# Nanobody design review: PRTRC system protein E

The target was PRTRC system protein E from a Candidatus Competibacteraceae bacterium.

Target sequence: MSLLRDLAACLGVGERLRLELHVEDEDAGVLTLLAQPLLPAAPAGQDADAQRLRAALAHPVCLRGTPEQLDAEGSATLQRYAEQRRALHTAATELAALDTAIQQAQQTVREKRQKATAAPPKPATDPPAPTPAPTDNPDSLF

Starting nanobody, numbered sequentially: EVQLVESGGGLVQAGGSLRLSCVASGISIKDYMWAWYRQPPGNERDWVATIQGDIEMEADSVKGRFTVSRDNAKNTLYLQMNSLEPEDTATYYCWDNHKFIWGQGTLVTVSS

In silico complex, binder last:
Amino acid sequence: MSLLRDLAACLGVGERLRLELHVEDEDAGVLTLLAQPLLPAAPAGQDADAQRLRAALAHPVCLRGTPEQLDAEGSATLQRYAEQRRALHTAATELAALDTAIQQAQQTVREKRQKATAAPPKPATDPPAPTPAPTDNPDSLF
Amino acid sequence: EVQLVESGGGLVQAGGSLRLSCVASGISIKDYMWAWYRQPPGNERDWVATIQGDIEMEADSVKGRFTVSRDNAKNTLYLQMNSLEPEDTATYYCWDNHKFIWGQGTLVTVSS
């Protein structure tokens, strides 16, 4: 497996990978390759769990060695890194789906409470608007 | 149970230095990748520095000012922070990539 394929496998859709390669030291031919994921902009309103998953997804990986060592031995490190990032992406997707389901359920409960607390007027007068803003204090109308 | 406990935060003036510690229990710090992150007030948690085997890495914003290290005998990760600037104000967390565990954080406030 080529190093480039292994690097490409680290990325999900919409992500970029910034690479820094430099000659490391007195030992001629030893290189350090730093690969830094750059994530798309965070959605507004992320909770702490989503923020922590996103932070873990942005963590870089580093390889050090001669070009031959990077080509031969770097693959296992990058494959493990790609697997970890895939697991984190799956967890982030599941968290987002769960948050959406919770928000939908909460809205349904709010709407049912709004309907249950909306008093229709006596038959001789007009009721309050059928869909008033949920910000009304329902008990204060009495 | 694996636990990470950060300490060493506090209030410091710009140009000052602090050394943060992260003591690990239930897991050996000599293995795996270990990192420092920081979360400025109202912002995302950003990567600061990582130690991966014998490789030490720092984010560009702190390169030359911060140094990550570890003491395997004390099972402790360190972050030496020099030439502190007000934008370094954040809660600093240690993190391990084996169990994906975060510490509770230690607050660093850098005043001008």
């Amino acid at each position: 497996m080529s190093l480039l394929r292994d690097l490409a496998a680290c990325l999900g859709v919409g992500e970029r990978l910034r690479l820094e390669l430099h000659v490391e030291d007195e030992d001629a031919g030893v290189l350090t390759l730093l690969a830094q994921p750059l994530l798309p902009a965070a959605p507004a309103g992320q909770d702490a769990d989503a923020q922590r998953l996103r932070a873990a997804l942005a963590h870089p990986v580093c390889l050090r060695g001669t070009p031959e060592q990077l080509d031969a031995e770097g693959s296992a490190t990058l494959q493990r890194y790609a697997e970890q990032r895939r697991a984190l992406h799956t967890a982030a997707t599941e968290l987002a789906a769960l948050d959406t389901a919770i928000q939908q359920a909460q809205q349904t409960v709010r709407e049912k409470r709004q309907k249950a607390t909306a008093a229709p007027p006596k038959p001789a007068t007009d009721p309050p608007a059928p869909t008033p803003a949920p910000t009304d204090n329902p008990d204060s109308l009495f | 149970e694996v636990q990470l406990v950060e300490s060493g935060g506090g209030l410091v003036q710009a140009g000052g230095s602090l050394r943060l510690s992260c003591v690990a229990s239930g897991i050996s710090i000599k293995d795996y990748m270990w990192a420092w992150y920081r979360q400025p007030p109202g912002n995302e948690r950003d990567w600061v520095a990582t130690i991966q085997g014998d490789i030490e890495m720092e984010a560009d914003s702190v390169k030359g000012r911060f140094t990550v290290s570890r003491d395997n005998a004390k099972n402790t990760l360190y972050l030496q922070m020099n030439s502190l600037e007000p934008e370094d104000t954040a809660t600093y967390y240690c993190w391990d990539n084996h169990k994906f565990i975060w510490g509770q954080g230690t607050l660093v406030t850098v005043s001008s």

All structures and binding effects described here were computed, and none was measured.

## M33Q

The binder's Met33, in CDR1, packed against the target's loop residue His59. Changing it to glutamine produced tighter predicted binding, and this candidate became the baseline. Gln33 only grazed His59, so the contacts did not explain the gain.

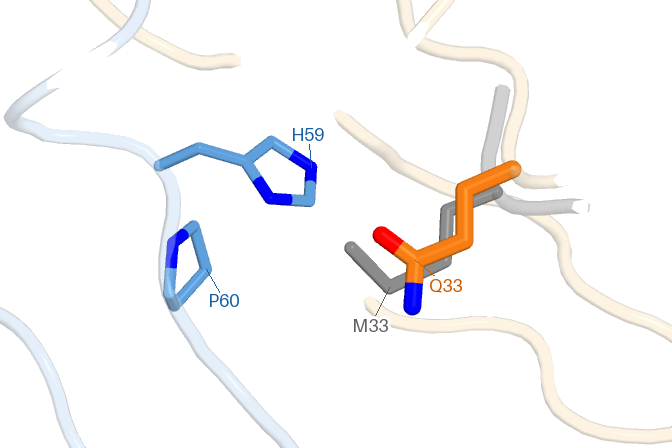
M33Q beside target His59 and Pro60, with the old side chain gray, the new one orange and target residues blue. Throughout, dashed lines are the polar contacts of just the one model drawn; the text counts only contacts that most of the models share.

## I55Q

Binder Ile55, in CDR2, lay against Cys62 and Arg64 on a target strand. In the I55Q candidate, the modelled interaction was about preserved, and the baseline stood. Glutamine kept only the Arg64 contact, suggesting that touching Cys62 from here mattered little.

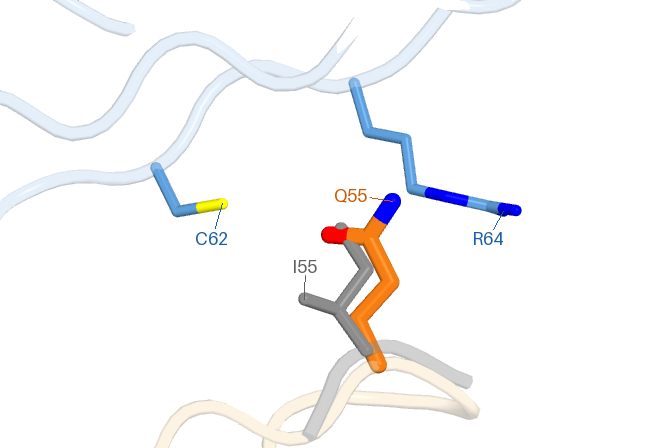
I55Q with target Cys62 and Arg64.

## E58Y

Binder Glu58, in CDR2, had no stable contact with the target. With tyrosine there, predicted binding went down, and the change was dropped. Tyr58 made no stable contact either. Salt bridges appeared from binder Asp60 and Lys63 to target Arg18 and Glu20, respectively, leaving the loss unexplained.

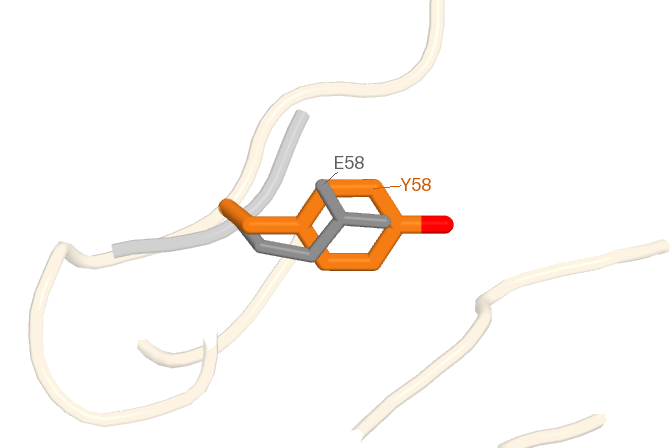
E58Y, with no target residue close enough to draw.

## M57W and W95N

The binder's Met57 (CDR2) rested on target Cys62, and its Trp95 (CDR3) on target Ala56 and His59. Together, M57W and W95N were a large predicted setback, with no reliable binding pose. Crowding at 57 or loss of the broad ring at 95 could have been responsible.

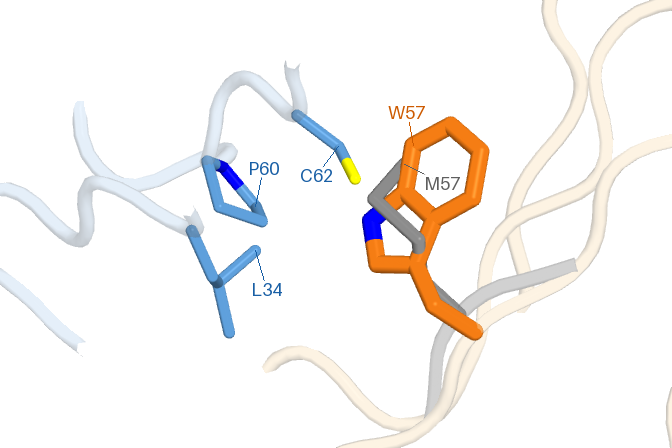
M57W overlaid on the baseline pose, with target Leu34, Pro60 and Cys62.

## E56I and M57F

In CDR2, binder Glu56 brushed target Arg64, while Met57 sat on target Cys62. With E56I and M57F, the interface was predicted to bind better, and both changes joined M33Q in the baseline.

Ile56 still only brushed Arg64, but Phe57 covered target Leu34, His59, Pro60 and Cys62. Binder Lys63 also gained a salt bridge to target Glu20. A flat ring plausibly suited this largely nonpolar patch, although the pairing prevented crediting either change alone.

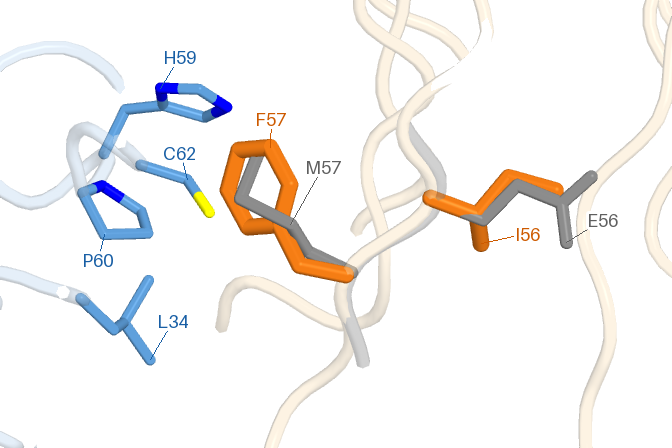
M57F and E56I with target Leu34, His59, Pro60 and Cys62.

## Q52E and F100L

Binder Gln52 (CDR2) lightly touched target Cys62, and binder Phe100 (CDR3) packed on the target's helical Gln84 and Leu88. The call for Q52E with F100L was sharply lower predicted binding, so neither was kept.

Glu52 had no stable contact, and Leu100 retained only Leu88. Binder Trp47 and Thr50 lost their packing on target His59, while Phe57 traded target Pro60 for Thr32. Either the new charge or the smaller side chain may have shifted the fit.

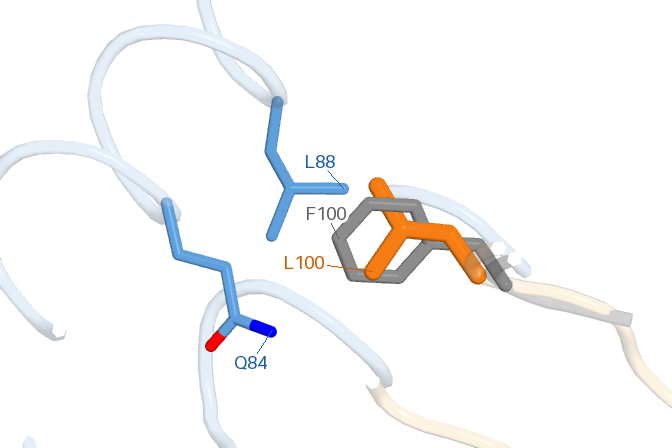
F100L with target Gln84 and Leu88.

## F57S

Binder Phe57 spanned target Leu34, His59, Pro60 and Cys62. F57S produced far weaker predicted binding and was discarded. No dependable pose emerged, probably because a small polar serine could not cover the patch.

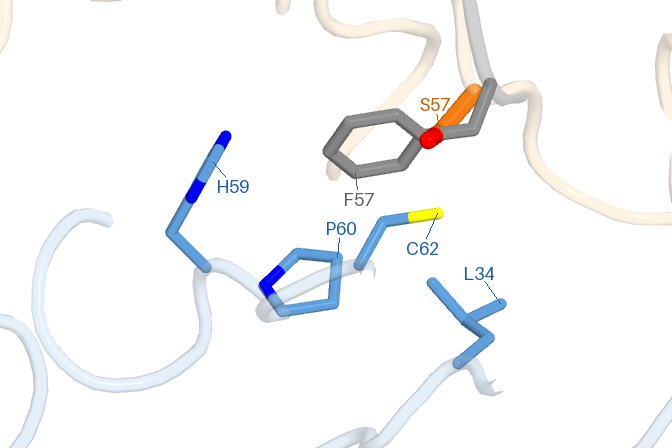
F57S overlaid on the baseline pose, with target Leu34, His59, Pro60 and Cys62.

## I55Q alongside Ile56 and Phe57

In this baseline, binder Ile55 packed only on target Arg64. With I55Q, the predicted interaction was again roughly preserved, and isoleucine stayed.

Gln55 kept that packing and hydrogen-bonded to the Arg64 backbone. Binder Phe57 gained target Thr32, Leu63 and Arg64 but left Pro60. The binder's Trp47 lost target His59, and its Lys63 lost the bridge to Glu20. Gains and losses may have cancelled.

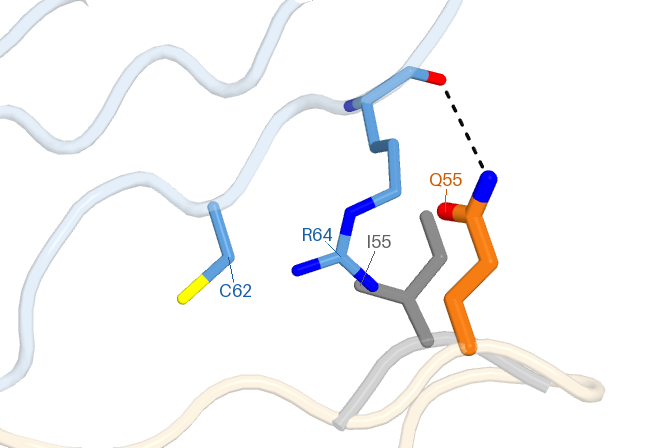
I55Q with target Cys62 and Arg64.

## F57L

The binder's Phe57 ring reached from target Leu34 and Cys62 to the His59–Pro60 loop. With leucine in its place, predicted binding went down, and the baseline held. Leu57 kept Leu34 and Cys62 but missed the loop, and binder Trp47 also lost His59. Hydrophobicity alone apparently did not replace the ring's reach.

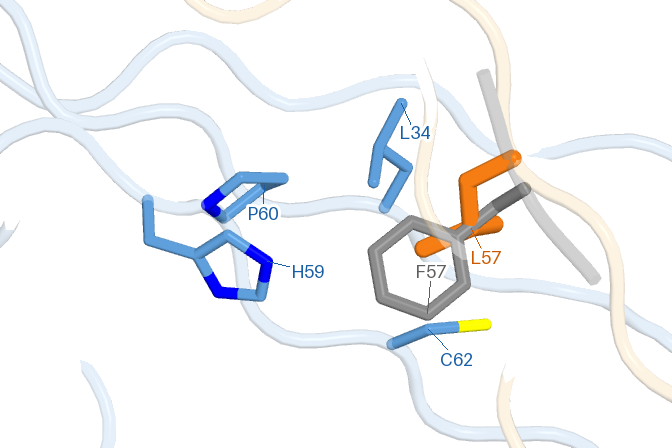
F57L with target Leu34, His59, Pro60 and Cys62.

## A35H and Q52V

Binder Ala35 (CDR1) and Gln52 made only glancing contact with target His59 and Cys62, respectively. Combining A35H and Q52V was a major predicted setback, with no credible pose. Histidine may have needed more room than alanine left, or the branched valine may have disturbed CDR2.

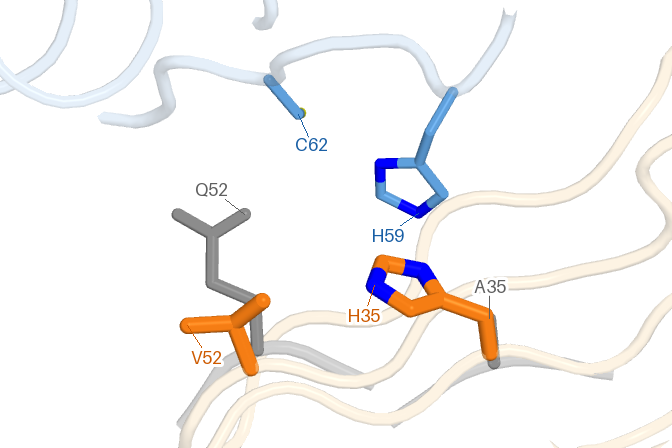
Q52V and A35H overlaid on the baseline pose, with target His59 and Cys62.

## F57L and N97M

Binder Phe57 covered its strand-and-loop patch, while Asn97 (CDR3) just reached target Gln84. With F57L and N97M, the interface was predicted to bind far worse, and the pair was rejected.

Leu57 again held only target Leu34 and Cys62, while Met97 packed on target His59, Tyr81 and Gln84. The binder's Trp47 lost His59, and its Lys63 lost target Glu20. Since F57L alone had cost less, methionine probably added to the loss despite its extra contacts.

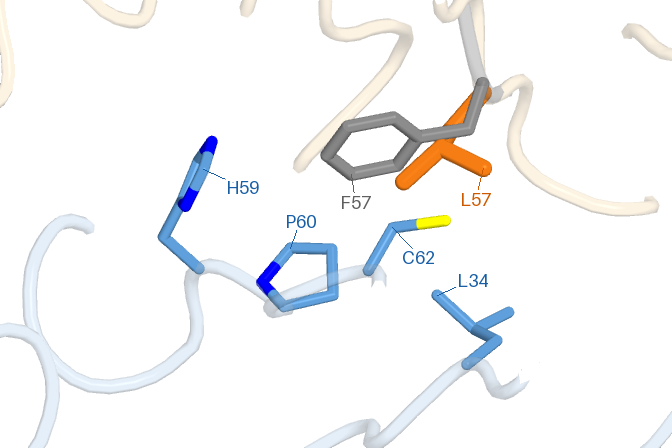
F57L with target Leu34, His59, Pro60 and Cys62.

## T50H and F100L

Binder Thr50, in CDR2, both hydrogen-bonded to and packed on target His59, while Phe100 lay on target Gln84 and Leu88. The call for T50H with F100L was a steep fall in predicted binding, without a reliable pose. Histidine may have crowded His59, but F100L, never tested alone, was now common to two large losses.

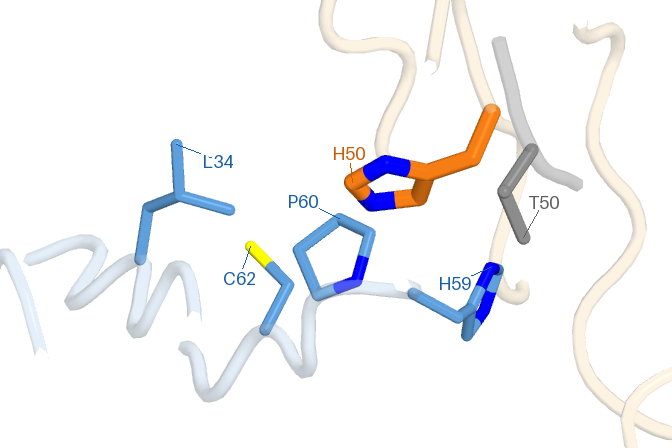
T50H with target Leu34, His59, Pro60 and Cys62.

## T50N

Binder Thr50 offered target His59 both a hydrogen bond and close packing. T50N produced weaker predicted binding and was not kept.

Asn50 retained the bond but lost the packing. Binder Tyr37 and Trp47 also came off His59, and Lys63 lost target Glu20. New contacts from binder Ile55, Asn97 and Trp102 to target Cys62, Gln84 and Ala56, respectively, did not compensate. Threonine's compact shape seemed to matter beyond its hydrogen bond.

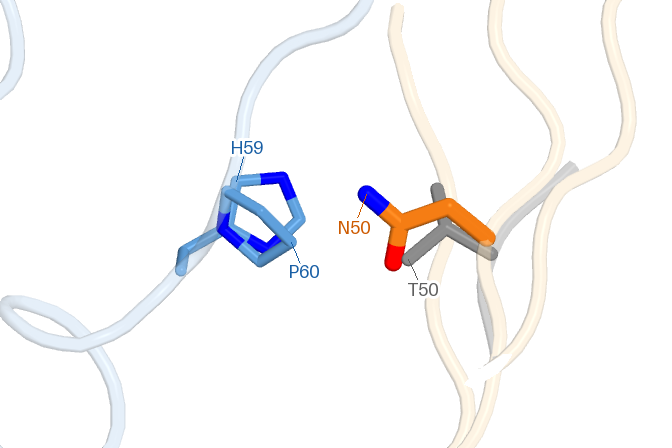
T50N with target His59 and Pro60.

## I55E

Binder Ile55 leaned on target Arg64. In the I55E candidate, the modelled interaction was greatly weakened, and no trustworthy pose remained. Glutamate might have been expected to pair with arginine. Because the similarly sized glutamine was tolerated, the charge was the likely problem, though no contacts showed why.

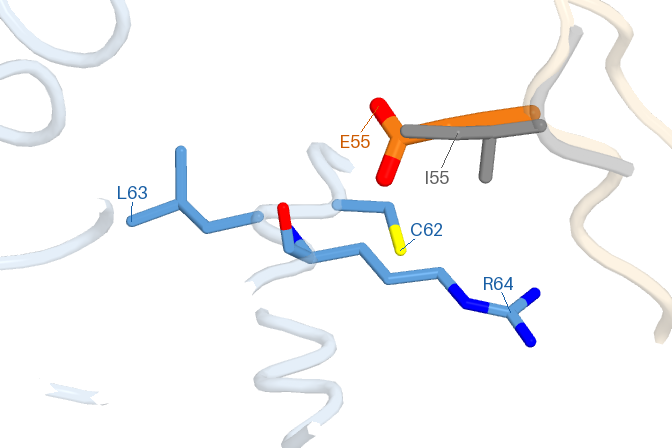
I55E overlaid on the baseline pose, with target Cys62, Leu63 and Arg64.

## I55V and I56L

Binder Ile55 packed on target Arg64, which Ile56 only skimmed. With I55V and I56L, predicted binding went down sharply, and both isoleucines stayed.

Val55 still met Arg64, while Leu56 had no stable contact. Binder Trp47, Thr50 and Phe57 gained target Leu34, Cys62 and Thr32, respectively, but Trp47 and Thr50 lost His59, including the hydrogen bond. These conservative changes may have shifted the binder from the loop toward the strands.

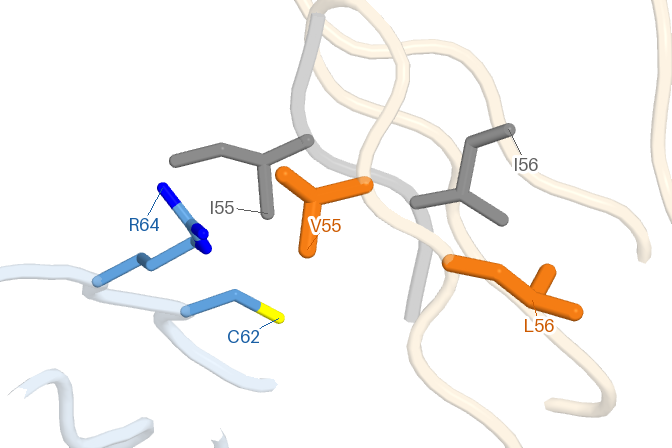
I55V and I56L with target Cys62 and Arg64.

## I29L and Q52F

Binder Ile29 (CDR1) had no lasting target contact, and Gln52 grazed target Cys62. I29L with Q52F was a large predicted setback and gave no convincing pose. Every candidate replacing Gln52 had now lost heavily, hinting at a role in shaping CDR2, but each carried a second change.

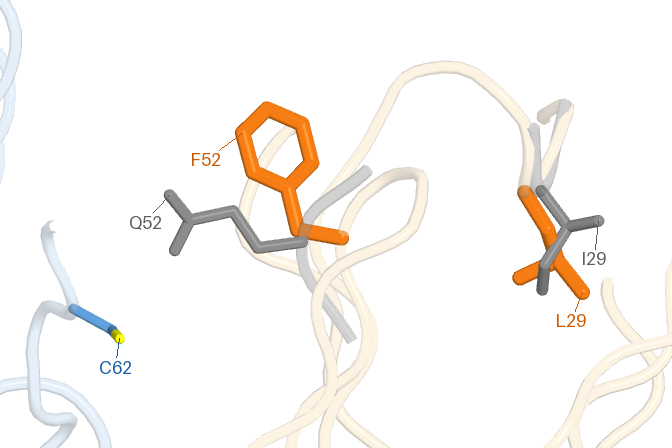
Q52F and I29L with target Cys62.

## T50N and F57M

Binder Thr50 and Phe57 both touched target His59, with Phe57 also covering Leu34, Pro60 and Cys62. With T50N and F57M, the interface was predicted to bind far worse, lacking a reliable pose. The loss exceeded that of T50N alone, suggesting that flexible methionine supported the loop less well than phenylalanine.

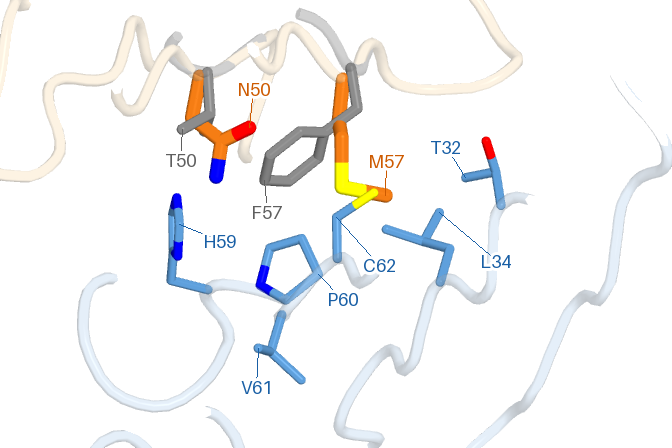
F57M and T50N overlaid on the baseline pose, with target Thr32, Leu34, His59, Pro60, Val61 and Cys62.

## A35L and I55V

Binder Ala35 sat at the edge of target His59, and Ile55 against target Arg64. The call for A35L with I55V was much lower predicted binding, with no dependable pose. Added bulk at 35 and valine at 55 had each appeared in an earlier large loss, so either could have been the cause.

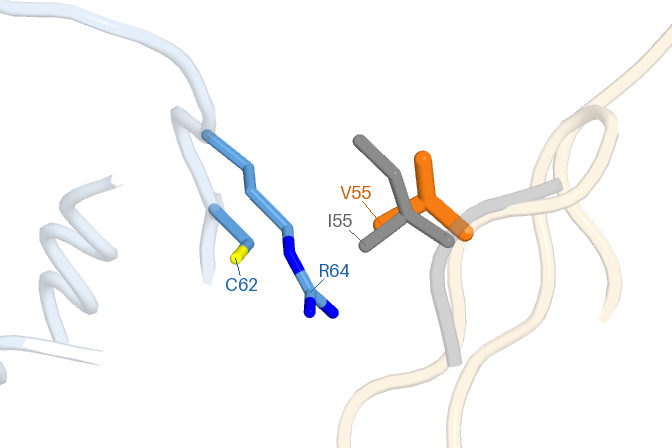
I55V overlaid on the baseline pose, with target Cys62 and Arg64.

## The final design and what the target wants

The best design carried M33Q, E56I and M57F. Its modelled interface was confident, and its predicted binding was far better than that of the starting nanobody.

Final sequence: EVQLVESGGGLVQAGGSLRLSCVASGISIKDYQWAWYRQPPGNERDWVATIQGDIIFEADSVKGRFTVSRDNAKNTLYLQMNSLEPEDTATYYCWDNHKFIWGQGTLVTVSS

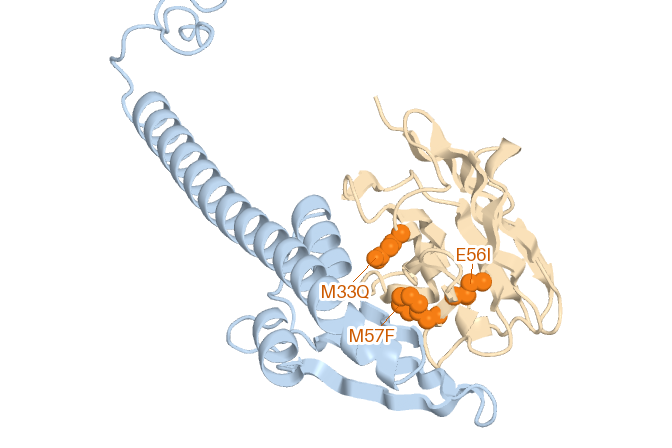
The final complex, with the target pale blue, the binder pale orange and side chains that differ from the start as orange spheres.

The predictions favored a binder that surrounded the target's His59, here with Tyr37, Trp47, Thr50, Phe57 and Trp95. The clearest preferences were phenylalanine at binder position 57, bridging the His59–Pro60 loop to Leu34 and Cys62, and a compact threonine at 50 that both packed and hydrogen-bonded. Position 55 accepted isoleucine or glutamine against target Arg64. Glutamine was preferred to methionine at 33, while Ile56 was never assessed alone.

Binder aromatics also covered the target's helical surface: Tyr37 and Trp102 on Ala55, Trp95 on Ala56, and Phe100 on Gln84 and Leu88. Binder Glu44 and Lys63 formed salt bridges with target Arg54 and Glu20. None of these binder residues was changed on its own, so their importance was inferred mainly from the model.

The predictions argued against serine or leucine at binder position 57, asparagine at 50, glutamate at 55 and tyrosine at 58. Paired changes cautioned, less firmly, against enlarging Ala35, replacing Gln52, shrinking Trp95 or Phe100, and placing valine at 55 or methionine at 97. Contacts gained elsewhere did not improve predicted binding in any candidate that lost packing around target His59 from Trp47 or Thr50.